# Changes to a nanobody directed at ThiS

The target is the sulfur carrier protein ThiS from a Chloroflexota bacterium.

Target sequence: MTRLAMIALTVNGKPEHLEEGTLLMVYLGRRGLLGGRRIAIGYNGEVVHKDHWPDVTLRQSDVLDIVHMVGGG

Starting nanobody, numbered sequentially along the chain: QVQLQESGGGLEQAGDSLRLSCAASGLTLSTNHMGWFRQAPGKEREFVAYINSDGSRKYYTNSVKGRFTISRDNAKNTVYLQMNSLKPEDTAVYYCARVYLDDDDDYDDDENYWGQGTQVTVSS

All structures and binding changes described here are computed predictions, not laboratory measurements.

## 1. Y107N

Y107 lies in the binder's CDR3 and has no assignable contacts, because the starting design cannot be placed reliably on ThiS. With asparagine here, the predicted interaction suffers. The variant has no dependable pose either, so contacts cannot explain the loss. The starting design remains the parent sequence.

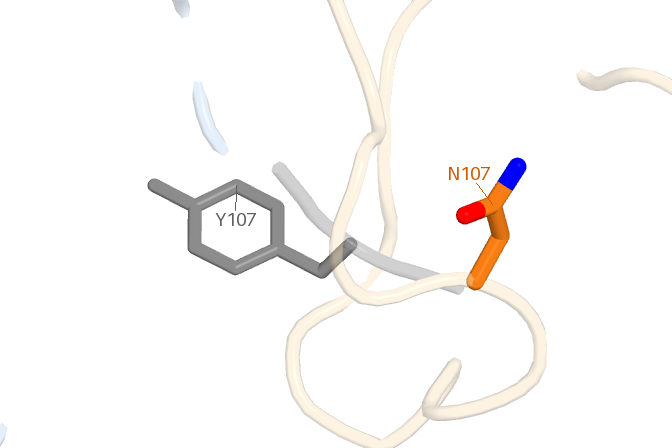
Y107N, with the old binder overlaid on the new pose and no target residue near enough to draw; close-ups show the old side chain in gray, the new in orange and target residues in blue. Each close-up shows one of several predicted models, with close polar atoms joined by dashes; some don't hold up in repeat predictions, and the text doesn't count them.

## 2. D102V

D102, also in CDR3, likewise has no defined partner. The valine variant is predicted to be a better binder than the parent sequence, and the complex now takes a definite pose. V102 rests against target L33, I66, V67 and H68, while its backbone hydrogen bonds to that of I66, in a target strand. A carboxylate would be costly to bury on this largely nonpolar patch, whereas valine is hydrophobic and favors the extended backbone needed for strand pairing. D102V is carried forward.

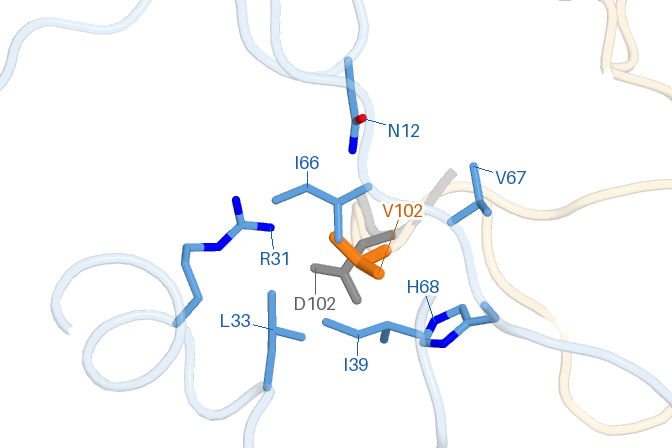
D102V with target N12, R31, L33, I39, I66, V67 and H68.

## 3. V102T

Threonine replaces a methyl with a hydroxyl on the valine that contacts target L33, I66, V67 and H68. Predicted binding diminishes. T102 keeps the backbone bond to I66 and adds hydrogen bonds to target N12 and R31, but it loses V67, and binder W114 comes away from target G71. Since the two side chains are so similar in shape, the site probably values nonpolar surface above extra hydrogen bonds. Valine stays.

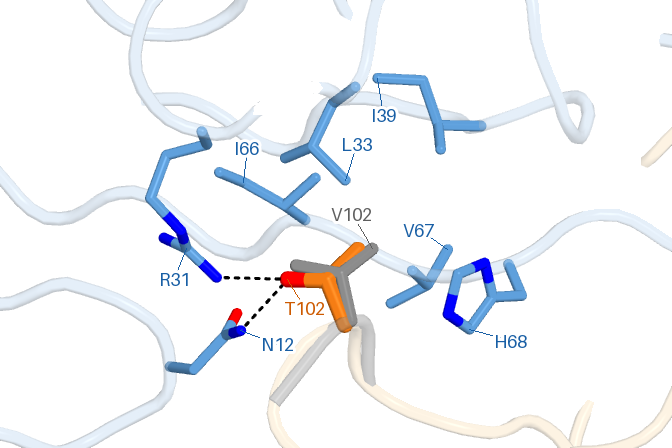
V102T with target N12, R31, L33, I39, I66, V67 and H68.

## 4. Y100E

Binder Y100, in CDR3, meets the target through a backbone hydrogen bond with H68. For glutamate, the model gives impaired binding, and the pose becomes uncertain. Glutamate could in principle make the same backbone bond, so the tyrosine side chain may matter indirectly, perhaps by supporting the loop's shape. The change is dropped.

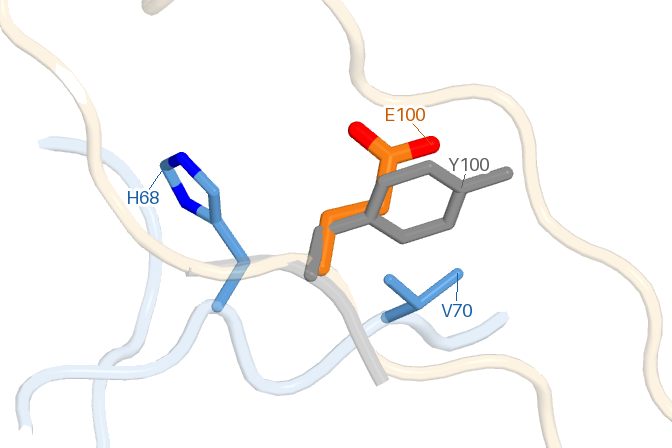
Y100E with target H68 and V70.

## 5. V102M

Methionine puts a longer, flexible side chain where binder V102 sits against target L33 and the I66 to H68 strand. This variant is expected to bind far worse, and it has no reliable pose. Hydrophobicity alone is evidently insufficient: the space probably suits a short, β-branched residue that also helps keep the backbone extended. The parent sequence keeps V102.

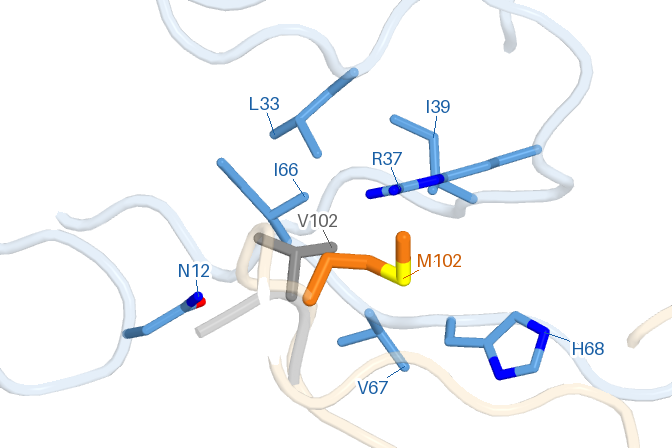
V102M with target N12, L33, R37, I39, I66, V67 and H68.

## 6. Y50I

Y50, in the binder's CDR2, leans on target V67. With isoleucine in its place, the modelled complex is about as stable as before. I50 only grazes V67, while binder Y59 gains a contact with target V47. Either the ring contributes little or the new contact makes up for it. With no clear gain, Y50 is retained.

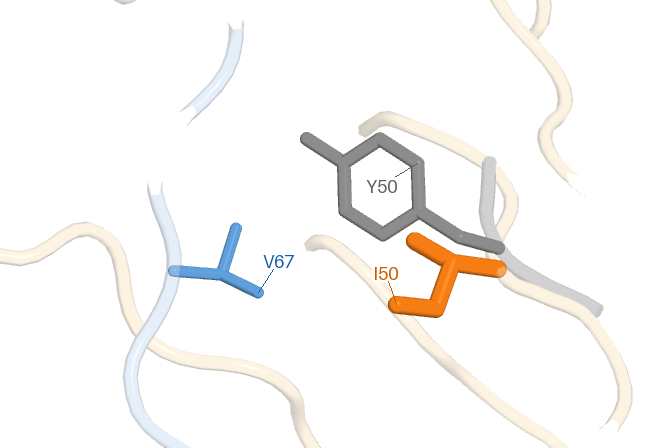
Y50I with target V67.

## 7. R57A

R57, in CDR2, lies against target D65 and forms a salt bridge with it. The predicted interaction suffers on changing it to alanine. A57 makes no lasting contact with ThiS, as a methyl group has neither the reach nor the charge to engage the aspartate. That lost pairing is the likely cause, and arginine stays.

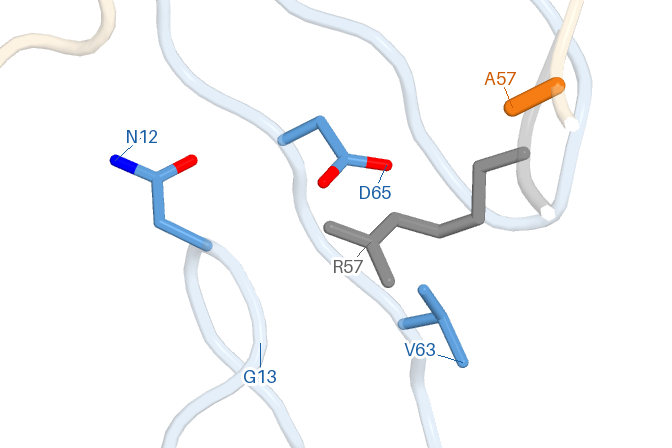
R57A with target N12, G13, V63 and D65.

## 8. Y107L

In the current parent sequence, Y107 packs against target R37 and H68 and hydrogen bonds to R37. The leucine variant is computed to be a worse binder. L107 still touches both residues, but without the hydrogen bond. It also lacks a flat aromatic face, which is a good partner for arginine and histidine side chains. Either loss could contribute, and the change is not kept.

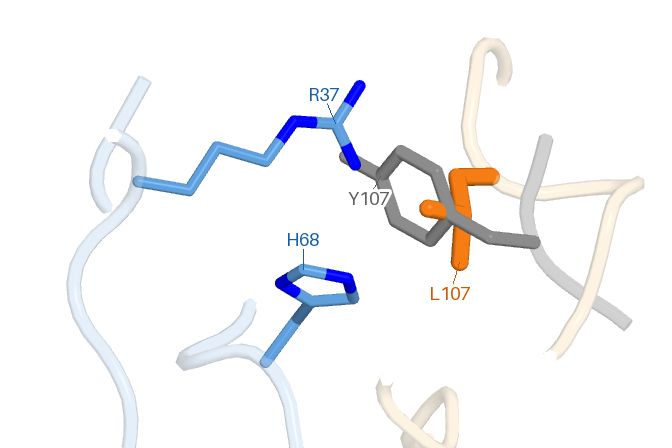
Y107L with target R37 and H68.

## 9. L101I

Binder L101 contacts target N12 and lies between the two CDR3 residues that bond to the target's backbone. With isoleucine, predicted binding is enhanced. I101 touches the same N12, so the contacts do not account for the gain. One possibility is that β-branching steadies the extended conformation of this stretch. L101I joins D102V in the parent sequence.

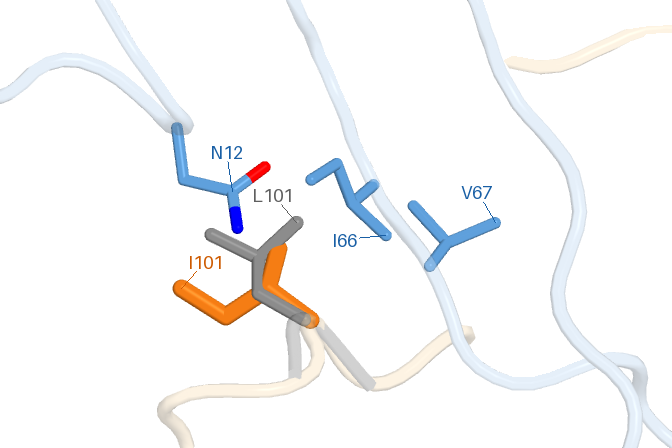
L101I with target N12, I66 and V67.

## 10. Y100A

Alanine removes the ring from binder Y100, whose backbone bonds to target H68. The model predicts impaired binding. Yet A100 preserves that bond and even packs against H68, and the backbone of binder V102 gains a hydrogen bond to target N12. The contacts therefore offer no explanation. As with glutamate, the result suggests that tyrosine has a structural role within the binder, and Y100 is kept.

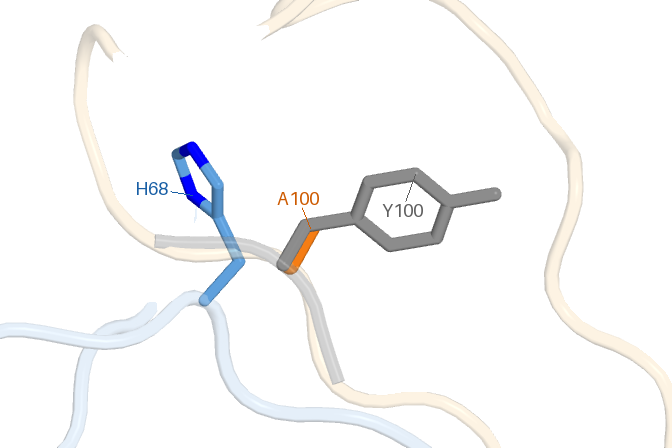
Y100A with target H68.

## 11. Y107K

Binder Y107 now rests on target R37 and H68 without its earlier hydrogen bond. With lysine here, the binder is expected to bind far worse. K107 finds no steady partner, and binder D103 loses its salt bridge to target R31, although the V102 backbone again picks up N12. Removing the ring and placing a positive charge near R37 probably unsettles this part of the loop. Tyrosine remains.

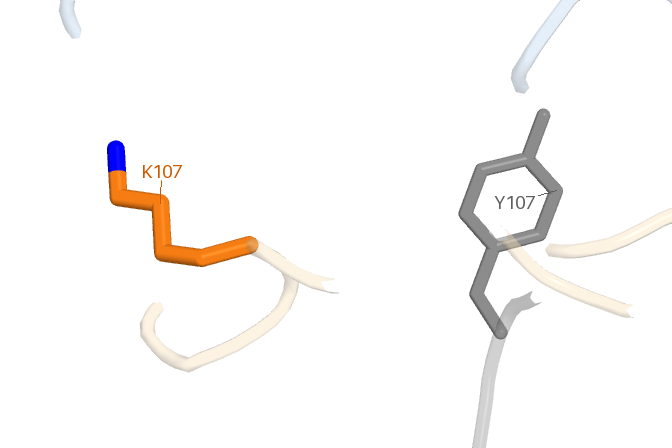
Y107K, with the old binder overlaid on the new pose and no target residue close enough to show.

## 12. D103E

Glutamate lengthens by one methylene the CDR3 aspartate that forms a salt bridge with R31, in a target helix. The complex is predicted to be about as stable as before. E103 has no persistent target contact, while the binder's V102 backbone bonds to target N12. The salt bridge thus seems dispensable, or at least easily offset, and its loss is unlikely to be the main problem with Y107K. D103 stays.

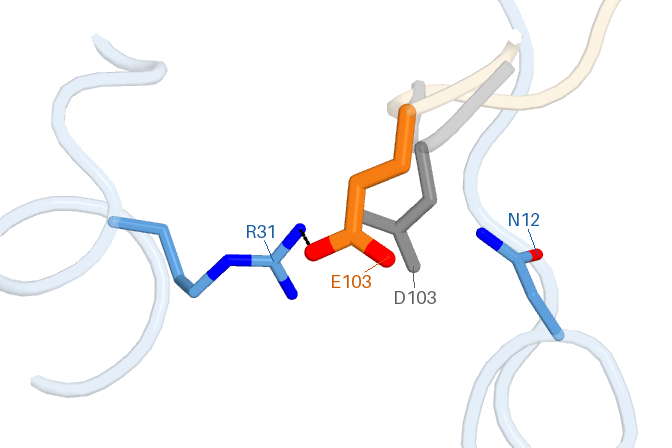
D103E with target N12 and R31.

## 13. Y59H

Y59, in CDR2, lies against target G42, G45, E46 and D65 and hydrogen bonds to D65. With histidine, the predicted interaction benefits greatly. H59 keeps all of these contacts, adds packing on target Y43, and hydrogen bonds to the backbone of Y43 and G45. The smaller ring, with its polar nitrogens, probably fits this turn more closely and lets the neighboring surface settle in.

Consistent with that, binder F47 now reaches target A40, binder Y50 reaches D65, and binder R57 reaches V63. A salt bridge between binder K65 and target E46 is lost, apparently at an affordable cost. Y59H is carried forward.

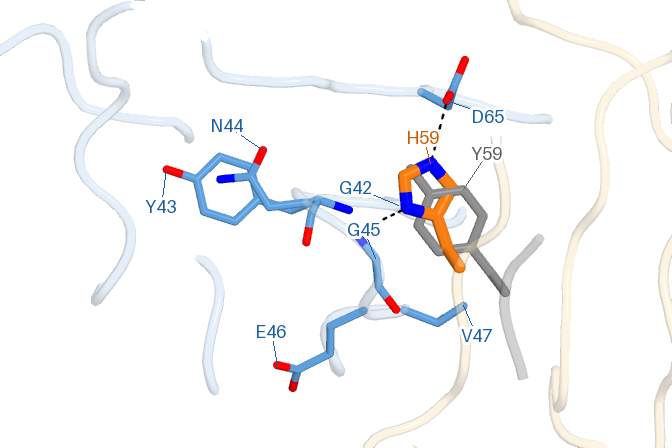
Y59H with target G42, Y43, N44, G45, E46, V47 and D65.

## 14. Y107F

Phenylalanine removes only the hydroxyl from binder Y107, which packs on target R37 and H68. This variant is predicted to be about as good a binder as the parent sequence. F107 keeps both contacts. Set beside the poorer results for asparagine, leucine and lysine on earlier backgrounds, this points to the aromatic ring as the useful feature. The parent sequence retains tyrosine.

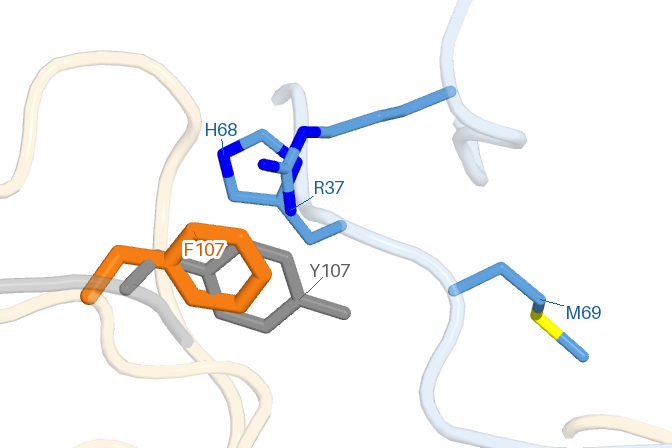
Y107F with target R37, H68 and M69.

## 15. V102Q

Glutamine brings a longer, polar side chain to the position where binder V102 contacts target L33, I66, V67 and H68. Modelled binding diminishes. Q102 keeps L33 and I66, including the backbone pairing, and gains a hydrogen bond to H68 and a backbone hydrogen bond to N12. However, it no longer packs on V67 or H68. As with threonine, polar bonds appear to be a poor exchange for a snug nonpolar fit, so valine stays.

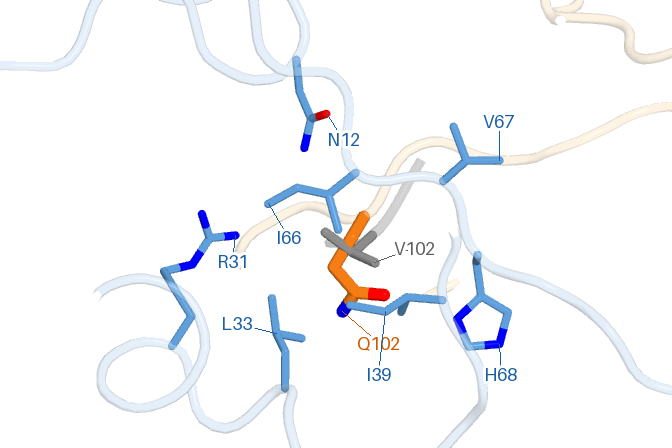
V102Q with target N12, R31, L33, I39, I66, V67 and H68.

## 16. D109G

D109, in CDR3, forms a salt bridge with target R37. For glycine, the model gives essentially unaltered binding. G109 only brushes R37, and binder N112 loses its contact with target V70. Neither interaction seems essential; the salt bridge may be exposed enough that water competes well for both charges. The change is not adopted.

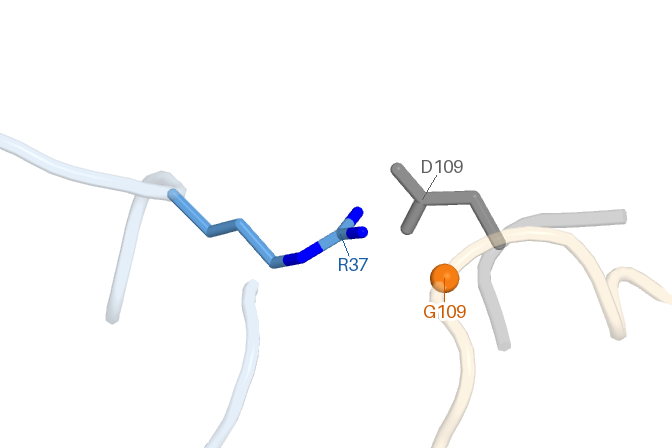
D109G with target R37.

## The resulting design

The best design is the variant from step 13, carrying Y59H, L101I and D102V. It is predicted to bind far better than the starting nanobody, and its interface is modelled with confidence.

Final sequence: QVQLQESGGGLEQAGDSLRLSCAASGLTLSTNHMGWFRQAPGKEREFVAYINSDGSRKHYTNSVKGRFTISRDNAKNTVYLQMNSLKPEDTAVYYCARVYIVDDDDYDDDENYWGQGTQVTVSS

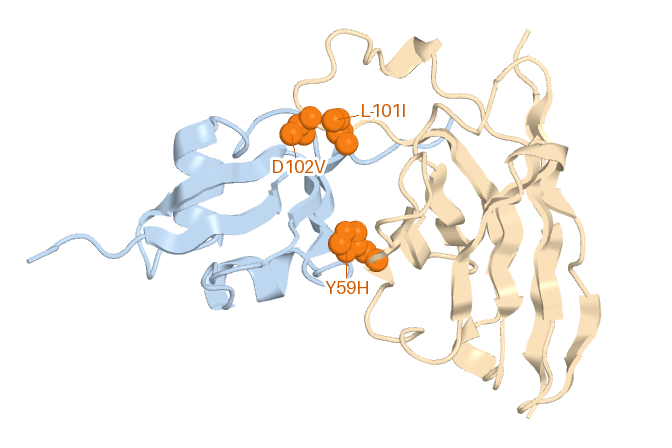
The whole final complex, with the target in pale blue, the binder in pale orange and the side chains that differ from the start as orange spheres.

## What ThiS wants from a binder

The predictions favor a binder that engages the target's D65 to H68 strand with both backbone and side chains. Binder positions 100 and 102 pair with the backbone of target H68 and I66. Position 102 does best with compact, nonpolar valine, and isoleucine is preferred to leucine at 101. Tyrosine is worth keeping at 100, although its contacts do not reveal why. Position 107 calls for an aromatic ring against target R37 and H68, with the hydroxyl optional.

On the CDR2 side, the predictions favor histidine at 59, bonding to the target's Y43 to G45 turn and to D65, and arginine at 57 to pair with that same aspartate. Framework residues complete the modelled interface, though none was varied: binder F47 lies on target A40, V47 and V67, binder Y60 pairs with the backbone of target G45 and V47, and binder W114 covers target V70 and G71. Positions 50, 103 and 109 each tolerate the one change tried.

The changes to avoid are polar, charged or long side chains at 102, removal of the ring at 100 or 107 (especially for lysine at 107), and truncation of R57. Extra hydrogen bonds that cost nonpolar packing at 102 are not predicted to pay.